The target is the copper chaperone PCu(A)C from Sphingomonadales.

Target sequence: MLKKMRKSHSRQAMLGFLAVLAACDTSPRVEAEDAVITLPALAGRPGAAYFRLETNQAGDRLLRVETDAAGRAELHETMTAGGMAGMAPLASAPFDTDGTLAFTPGGRHAMLFDMKPGFAAGSKAKMTFTFEKAPPLTIVADVRGPGQGSADHQGH

Starting minibinder sequence: MRRRRFYPPQVKIYRDEERGEVVVEFHVILRDETDEGVKLKEKRLTLRFPEPPSKDTIQQVIRYLMYELSQEN

This is the structural model for those sequences.
């Protein structure tokens, strides 16, 4: 009597089960993209940092930015009304309701004071973001020009 | 109540043919309104670059000049 051997249903469905579990992570976290440090146009003046952040945590906010390229950072925003601009410091920056936060030219920005030597255009710098809810995030940012501008000063 | 607002920055860009440089002249004006009236404060800065600066560079300088004016009484 020869019994017909069938390949039983193997439990390969466990591979799909693992993928589903990985997609359900709800731990607070932030991701960053487009992170750039712009070198100061004049030596001794501040540089700037720009970036986009995305959170999975409702109601979170950015509290602080730090980088090995600078001594300190201050968060600021520019507002325009009636053809005139205001500038105000930010103690913190809340994420939008869609979970995004953007620091872009013409909007919110981080001023970088006491820029350190050794960070030329085309190099990399570390940036660390501190949040109210999520753990700190450390990433690598691109360091970009302008390179050095010189003041138009005439000596005696 | 004090209100501080900036007029649109003035930026002039031109070439210095003799030095082979690009010259950028910045002029930022703050309108400072206090109980005592309205005063205009300003900063002028001229920078020279080996090549035309990016828009991001120009904006960085403008923001710094605005920051400096905001720190003055």
């Amino acid at each position: 009597m020869l019994k017909k051997m069938r390949k039983s249903h193997s439990r390969q469905a466990m591979l799909g089960f693992l993928a589903v579990l990985a997609a359900c992570d709800t731990s607070p976290r932030v991701e960053a993209e487009d992170a750039v440090i712009t070198l100061p146009a004049l030596a001794g003046r501040p540089g700037a940092a720009y970036f986009r952040l995305e959170t999975n945590q409702a109601g979170d906010r950015l509290l602080r930015v730090e980088t090995d390229a600078a001594g300190r950072a201050e968060l600021h925003e520019t507002m325009t009304a009636g053809g005139m601009a205001g500038m105000a410091p930010l103690a913190s920056a809340p994420f939008d309701t869609d979970g995004t936060l953007a620091f872009t030219p013409g909007g919110r920005h981080a001023m970088l004071f006491d820029m350190k030597p050794g960070f030329a255009a085309g190099s990399k710098a570390k940036m660390t973001f501190t949040f109210e809810k999520a753990p700190p995030l450390t990433i690598v940012a691109d360091v970009r020009g302008p390179g050095q501008g010189s003041a138009d000063h005439q000596g005696h | 109540m004090r209100r501080r607002r900036f007029y649109p920055p003035q930026v002039k860009i031109y070439r210095d043919e003799e030095r082979g440089e690009v010259v950028v002249e910045f002029h930022v004006i703050l309108r400072d309104e206090t109980d005592e009236g309205v005063k205009l404060k300003e900063k002028r800065l001229t920078l020279r670059f080996p090549e035309p600066p990016s828009k991001d560079t120009i904006q960085q300088v403008i923001r710094y000049l605005m920051y400096e004016l905001s720190q003055e009484n």

All structures and binding effects described here are a model's predictions, and none has been measured in an experiment.

The first trial makes the change F6M in the binder's first strand, where F6 rests against the target's A85 and shares a backbone hydrogen bond with it. Against the target, the F6M form is predicted to perform worse than the starting design. The model cannot settle on a reliable pose, so there are no new contacts to explain why. The starting design remains the parent sequence, the best so far and the base for the next change.

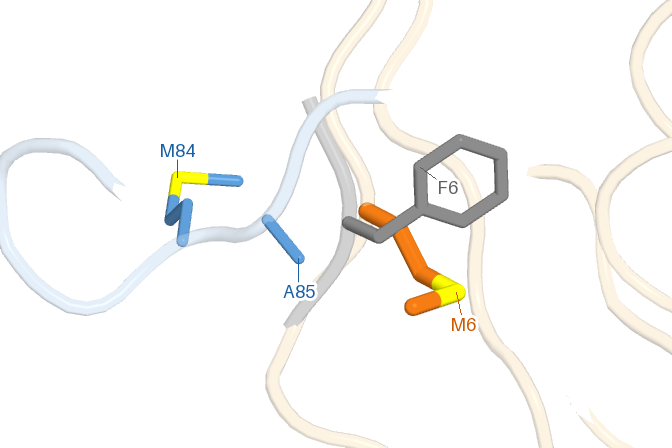
F6M beside target M84 and A85, with the old side chain in gray, the new one in orange and the target's residues in blue. The close-ups each come from a single predicted structure, whose polar contacts are dashed; the text counts only contacts that most of the models share.

Next comes F6Y, which adds a hydroxyl to that same ring beside the target's A85. For the F6Y variant, the modelled interface binds no differently, and F6 stays. Tyrosine keeps both the contact and the backbone hydrogen bond with A85. Taken with the methionine result, this suggests that an aromatic ring suits the position and the hydroxyl adds nothing useful.

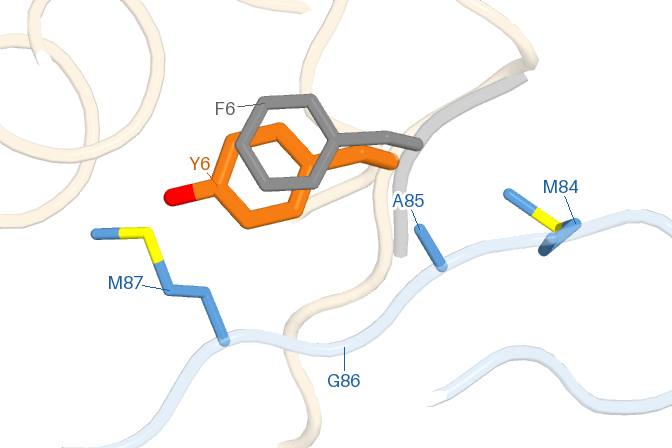
F6Y with target residues M84, A85, G86 and M87.

One step back along the strand, R5Y replaces an arginine that lies against the target's M84. Per the model, R5Y probably impairs recognition of the target, and it is dropped. The tyrosine still touches M84, but the binder's R31 no longer does. Farther away, binder R63 gains hydrogen bonds to the target's H109 and P105 backbone. These mixed shifts offer no clear explanation.

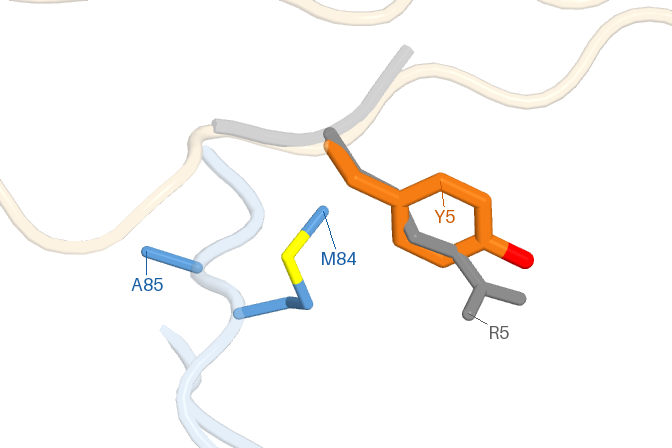
R5Y next to target M84 and A85.

R63M sits in the binder's helix, where R63 hydrogen-bonds to the target's Y50 and leans on M87 and H109. Computationally, the binder carrying R63M binds favorably compared with the parent sequence, and the change is carried forward. Methionine keeps the H109 contact and gives up the hydrogen bond, while binder F49 now reaches target Q148 and binder Q60 reaches target P40. A flexible, uncharged side chain may fit better here because partly burying arginine means stripping water from a charge.

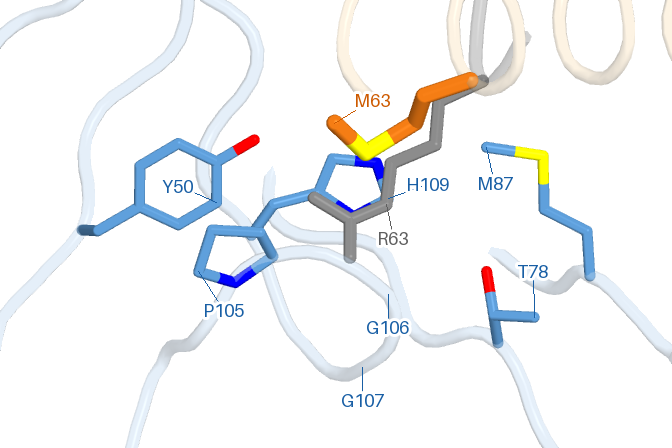
R63M among target residues including Y50, M87, P105 and H109.

The next trial changes the neighboring helix residue with Y64V. The tyrosine lies against R45 and P46 in a target loop. Against the parent sequence, the Y64V variant wins on predicted affinity, so it joins R63M. Valine touches the same target residues, and the gain comes even though binder K43 now sits near the like charge of target R45. A compact hydrophobic group seems to be enough here, and it may let the loop settle more comfortably against the helix.

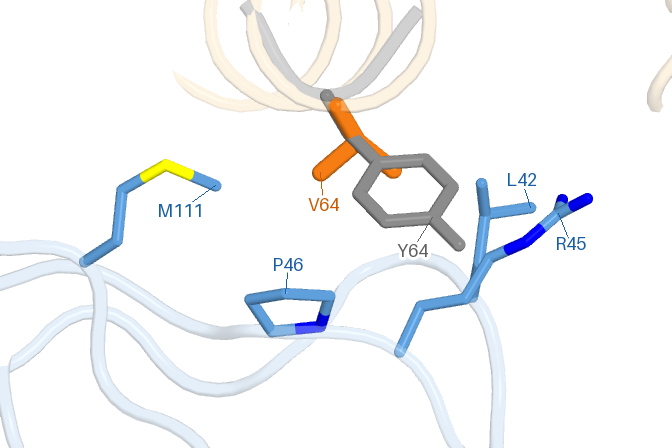
Y64V with target L42, R45, P46 and M111.

P8L and F49Y are tried together. P8, in a binder loop, only grazes the target's G83, while F49, in the fourth strand, meets target Q148 and G149. The doubly changed form is predicted to perform better against the target, and it becomes the parent sequence. L8 settles against target G83 and M84, and Y49 adds G147 to the ring's earlier contacts. Binder D56, Q60 and V61 also gain contacts with target P105, A41 and L42, respectively. Broader surface coverage is a plausible reason, though neither change can be credited alone.

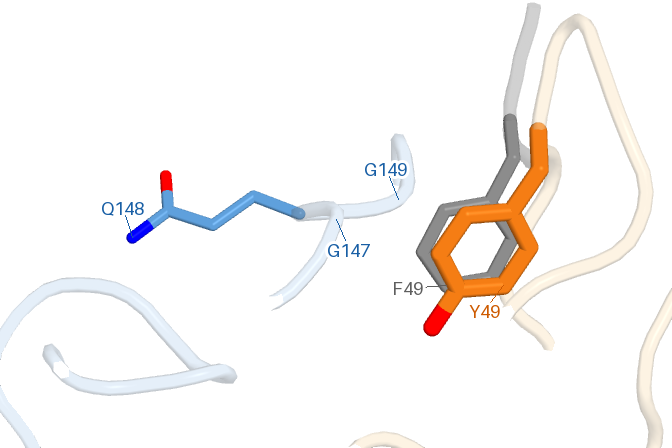
F49Y alongside target G147, Q148 and G149.

Back in the helix, Q60W replaces a glutamine that hydrogen-bonds to the target's T38 and to the backbone of L39 and A41, while touching P40 and A41. For the Q60W variant, the interface is predicted to bind far worse, and Q60 stays. Tryptophan makes none of those hydrogen bonds and lies against target G47, A48 and Y50 instead. Binder L45, V61 and V64 all lose touch with target L42. Glutamine's amide can both donate and accept hydrogen bonds, which probably anchors this stretch of the target in a way a bulky ring cannot.

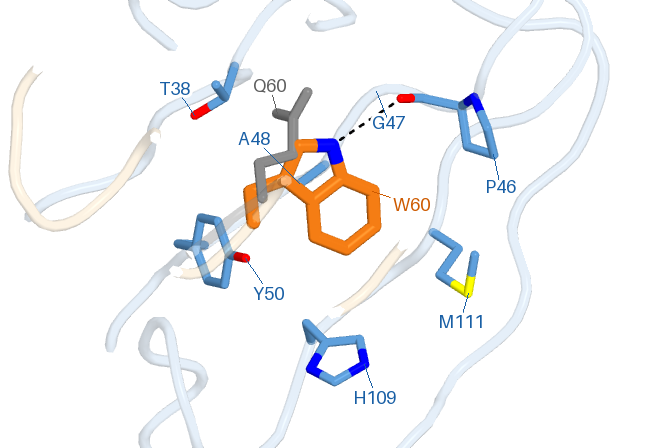
Q60W amid target residues including T38, G47, A48 and Y50.

L45I swaps a leucine in the binder's fourth strand, in contact with the target's L42, for its isomer. Per the model, L45I probably leaves recognition of the target intact, and the parent sequence is unchanged. Isoleucine only brushes target L42 and R45, while binder E68 gains a packing contact with R45. The exact shape of this hydrophobic side chain appears to matter little.

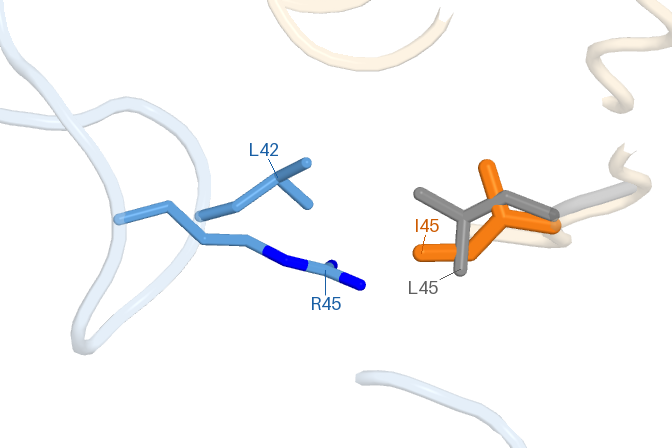
Binder change L45I near target L42 and R45.

Another trial pairs R5K with Y67I. R5 touches the target's M84, and Y67, in the helix, lies across the target's strand residues H76, M111 and F113. Computationally, the binder carrying both changes binds very unfavorably compared with the parent sequence, and neither is kept. K5 still meets M84, while I67 keeps H76 and M111, adds M87 and loses F113. Binder D56 also leaves target P105, and binder K43 moves away from target R45. Losing the ring looks more disruptive than exchanging positive side chains, but this trial cannot separate the two.

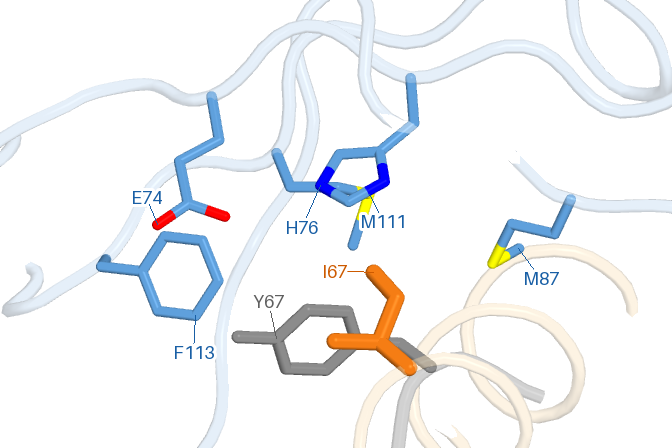
Y67I with target E74, H76, M87, M111 and F113.

Y67L alone puts leucine in place of the ring that covers target H76, M111 and F113. Against the parent sequence, the Y67L variant loses on predicted affinity and is set aside. Leucine reaches target M87, M111 and F113 but misses H76, and binder M63 loses its own contact with M87. Hydrophobicity alone seems insufficient, perhaps because spanning this patch takes a broad, flat side chain.

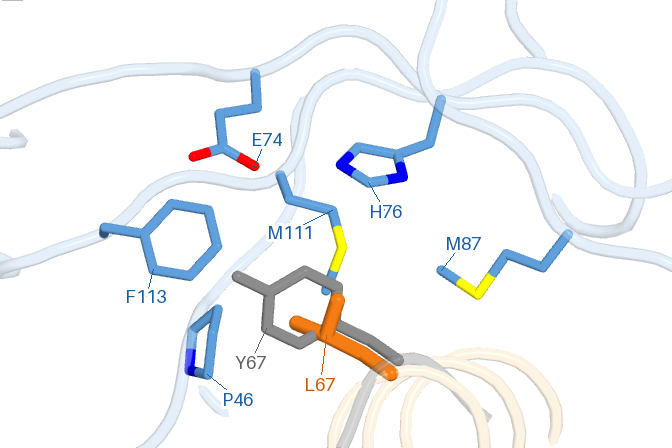
Y67L among target residues including H76, M87, M111 and F113.

Y67V puts a smaller residue in place of the same tyrosine, opposite target H76, M111 and F113. The Y67V form is predicted to perform far worse against the target than the parent sequence, so Y67 remains. Like isoleucine, valine touches H76, M87 and M111 and misses F113. None of these aliphatic replacements reaches H76 and F113 at once, as tyrosine does. Valine and isoleucine also branch close to the backbone, which helices tend to dislike, and that may help explain why leucine costs less.

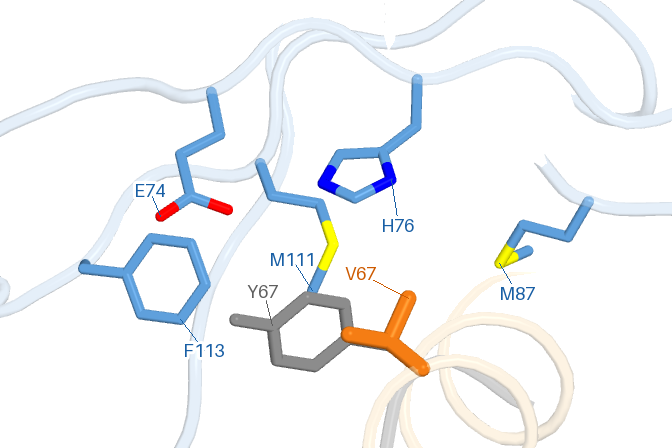
Y67V facing target E74, H76, M87, M111 and F113.

Next door in the helix, M66S replaces a methionine that contacts the target's T78 and M87. For the M66S variant, the modelled interface binds worse, and M66 stays. Serine holds on to M87 but not T78. The binder's first strand also slips by one residue: Y7 takes over the backbone pairing with target A85 from F6, and F6 replaces R5 against target M84. Methionine probably fills space that a short polar side chain leaves open.

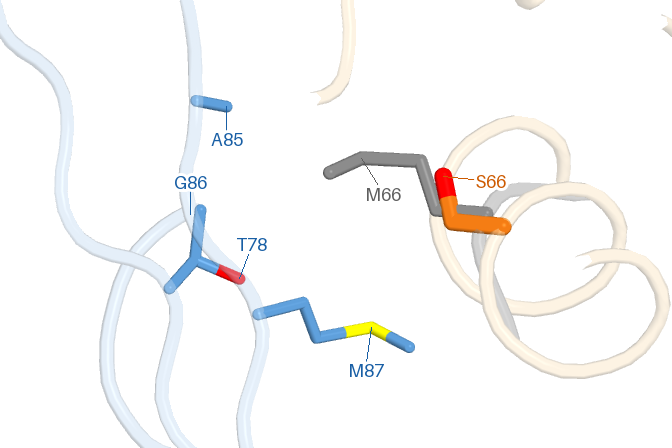
M66S with target T78, A85, G86 and M87.

T57W changes a threonine early in the helix that hydrogen-bonds to the backbone of target G147. Per the model, T57W probably impairs recognition of the target, and it is not kept. Tryptophan trades that bond for contacts with target L39, P40, A41, G145 and P146. Meanwhile, binder Q60 shifts its packing from target P40 and A41 to A48, and binder V61 loses target L42. The ring may be crowding its neighbors out of useful positions, so touching more of the target need not help.

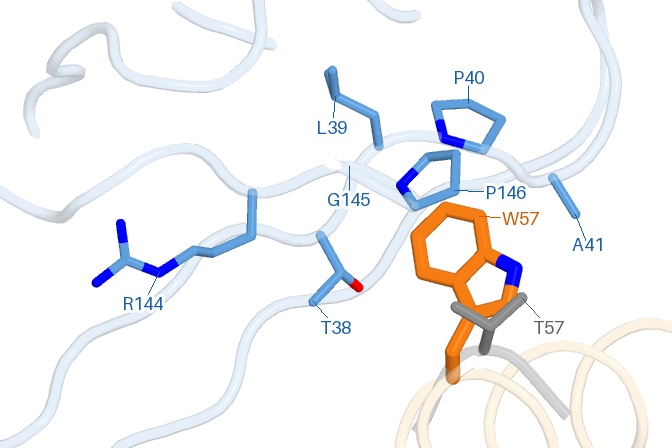
T57W near target residues including L39, P40, A41, G145 and P146.

R5E reverses the charge of the first-strand residue that rests on the target's M84. Computationally, the binder carrying R5E binds comparably to the parent sequence, which keeps R5. Glutamate touches M84 too, and nothing else shifts. With an uncharged methionine as its partner, the sign of the charge here seems unimportant.

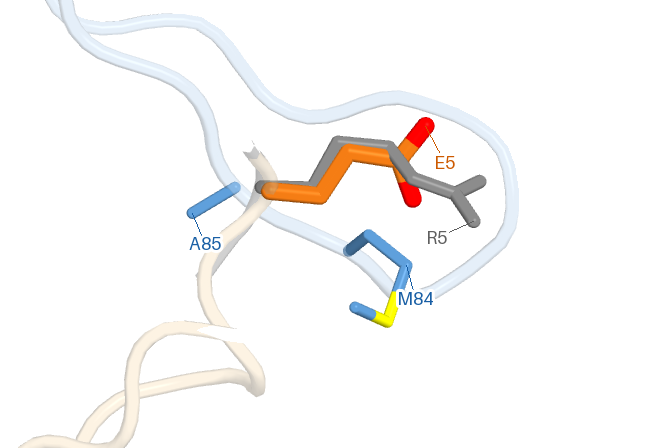
R5E beside target M84 and A85.

D56F and Q59T together alter two helix residues that both touch the target's P105. Against the parent sequence, this variant loses on computed affinity, and both changes are dropped. The new side chains still meet P105, and F56 also reaches target Y50. The first strand slips as it does with M66S. The local contacts do not explain the loss, and it cannot be assigned to either change.

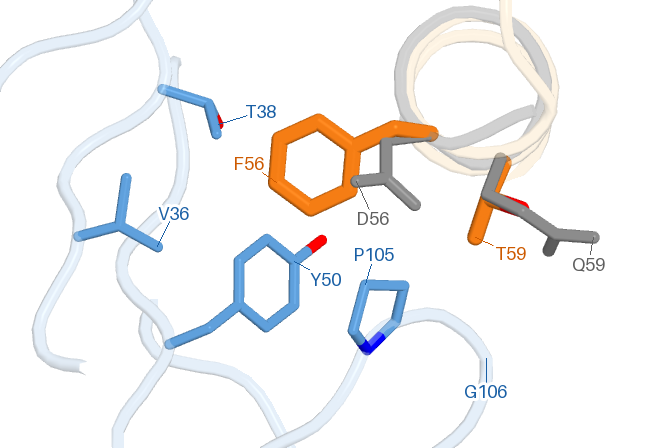
D56F and Q59T with target V36, T38, Y50, P105 and G106.

The next pair is Y7E and R48H. The binder's loop residue Y7 lies against target M84, and its fourth-strand R48 pairs backbone to backbone with target S150. Against the target, this form is expected to perform on a par with the parent sequence, and neither change is adopted. E7 keeps the M84 contact and H48 keeps the hydrogen bond. A bond between backbones uses no side-chain atoms, which may explain the tolerance at position 48.

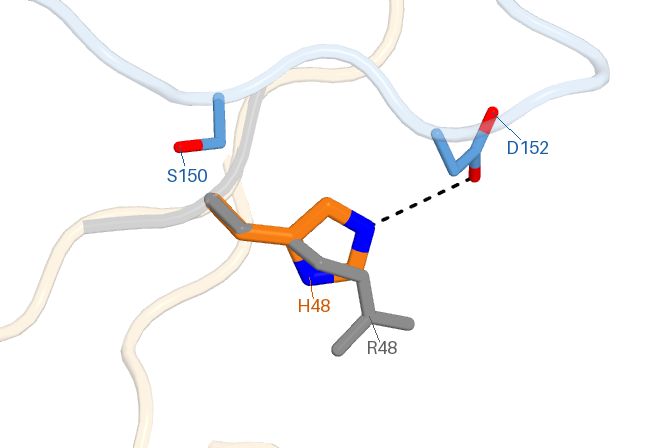
R48H alongside target S150 and D152.

F6V is combined with Q60Y. F6 touches and pairs with the target's A85, while Q60 hydrogen-bonds to target T38, L39 and A41. For this variant, the interface is predicted to bind far worse, and the parent sequence stands. V6 moves onto target M84, binder Y7 takes over the A85 pairing, and binder L8 loses target G83. Y60 contacts target T38, A41, G47, A48 and P146 and bonds to the backbone of A41 and P46, but the bonds to T38 and L39 are gone. This echoes Q60W and suggests that a ring is a poor substitute for the amide, although F6V may contribute too.

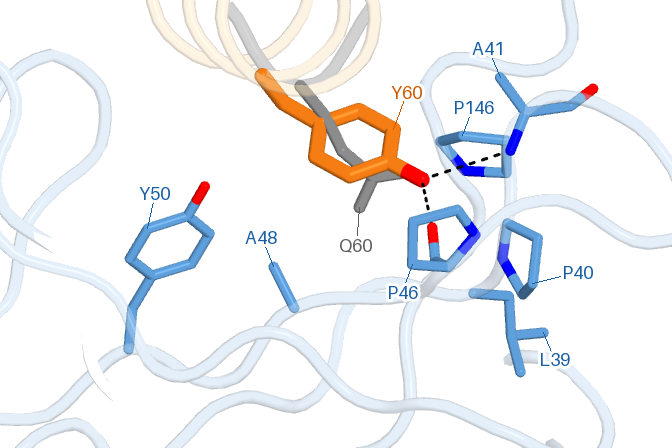
Q60Y among target residues including L39, A41, P46, A48 and P146.

R5I puts a branched hydrophobic residue where arginine meets the target's M84. Per the model, R5I probably leaves recognition of the target intact, and R5 is retained. Isoleucine makes no consistent contact with the target, and the strand slips again, bringing binder F6 to target M84 and binder Y7 to target A85. The contact from position 5 therefore looks dispensable, and the slip alone is unlikely to explain the losses in other trials.

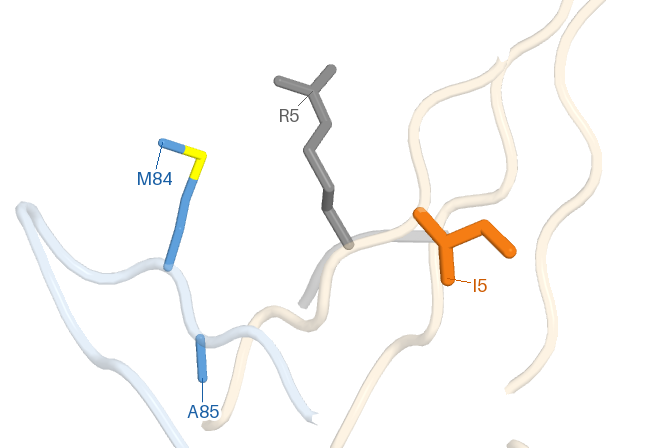
R5I next to target M84 and A85.

The best design overall carries P8L, F49Y, R63M and Y64V. It is predicted to bind far better than the starting design, and the model is confident in its interface.

Final sequence: MRRRRFYLPQVKIYRDEERGEVVVEFHVILRDETDEGVKLKEKRLTLRYPEPPSKDTIQQVIMVLMYELSQEN

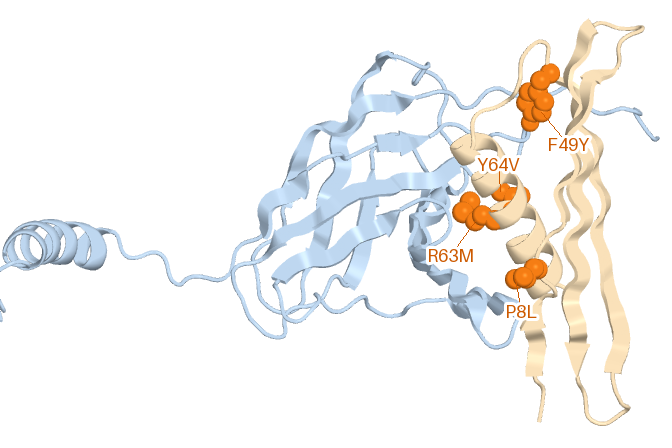
The whole final complex, with the target in pale blue, the binder in pale orange and the side chains that differ from the start as orange spheres.

Against this target, the predictions favor a binder whose helix combines a polar anchor with well-fitted hydrophobic side chains. Glutamine at binder position 60 supplies the anchor, hydrogen-bonding to target T38, L39 and A41. Tyrosine at 67 spans target H76, M111 and F113, methionines at 63 and 66 cover the area around target M87, and a compact valine at 64 fits against target L42, R45 and P46. Outside the helix, the predictions favor an aromatic residue at 6, backbone pairing with target A85 and S150, and leucine at 8 together with tyrosine at 49.

The modelled interface tolerates the changes tried at binder positions 7, 45 and 48, as well as glutamate or isoleucine at 5, though not tyrosine. The predictions argue most strongly against a bulky ring at 60 or a small branched side chain at 67. They also disfavor leucine at 67, serine at 66, tryptophan at 57, methionine at 6, and D56F paired with Q59T.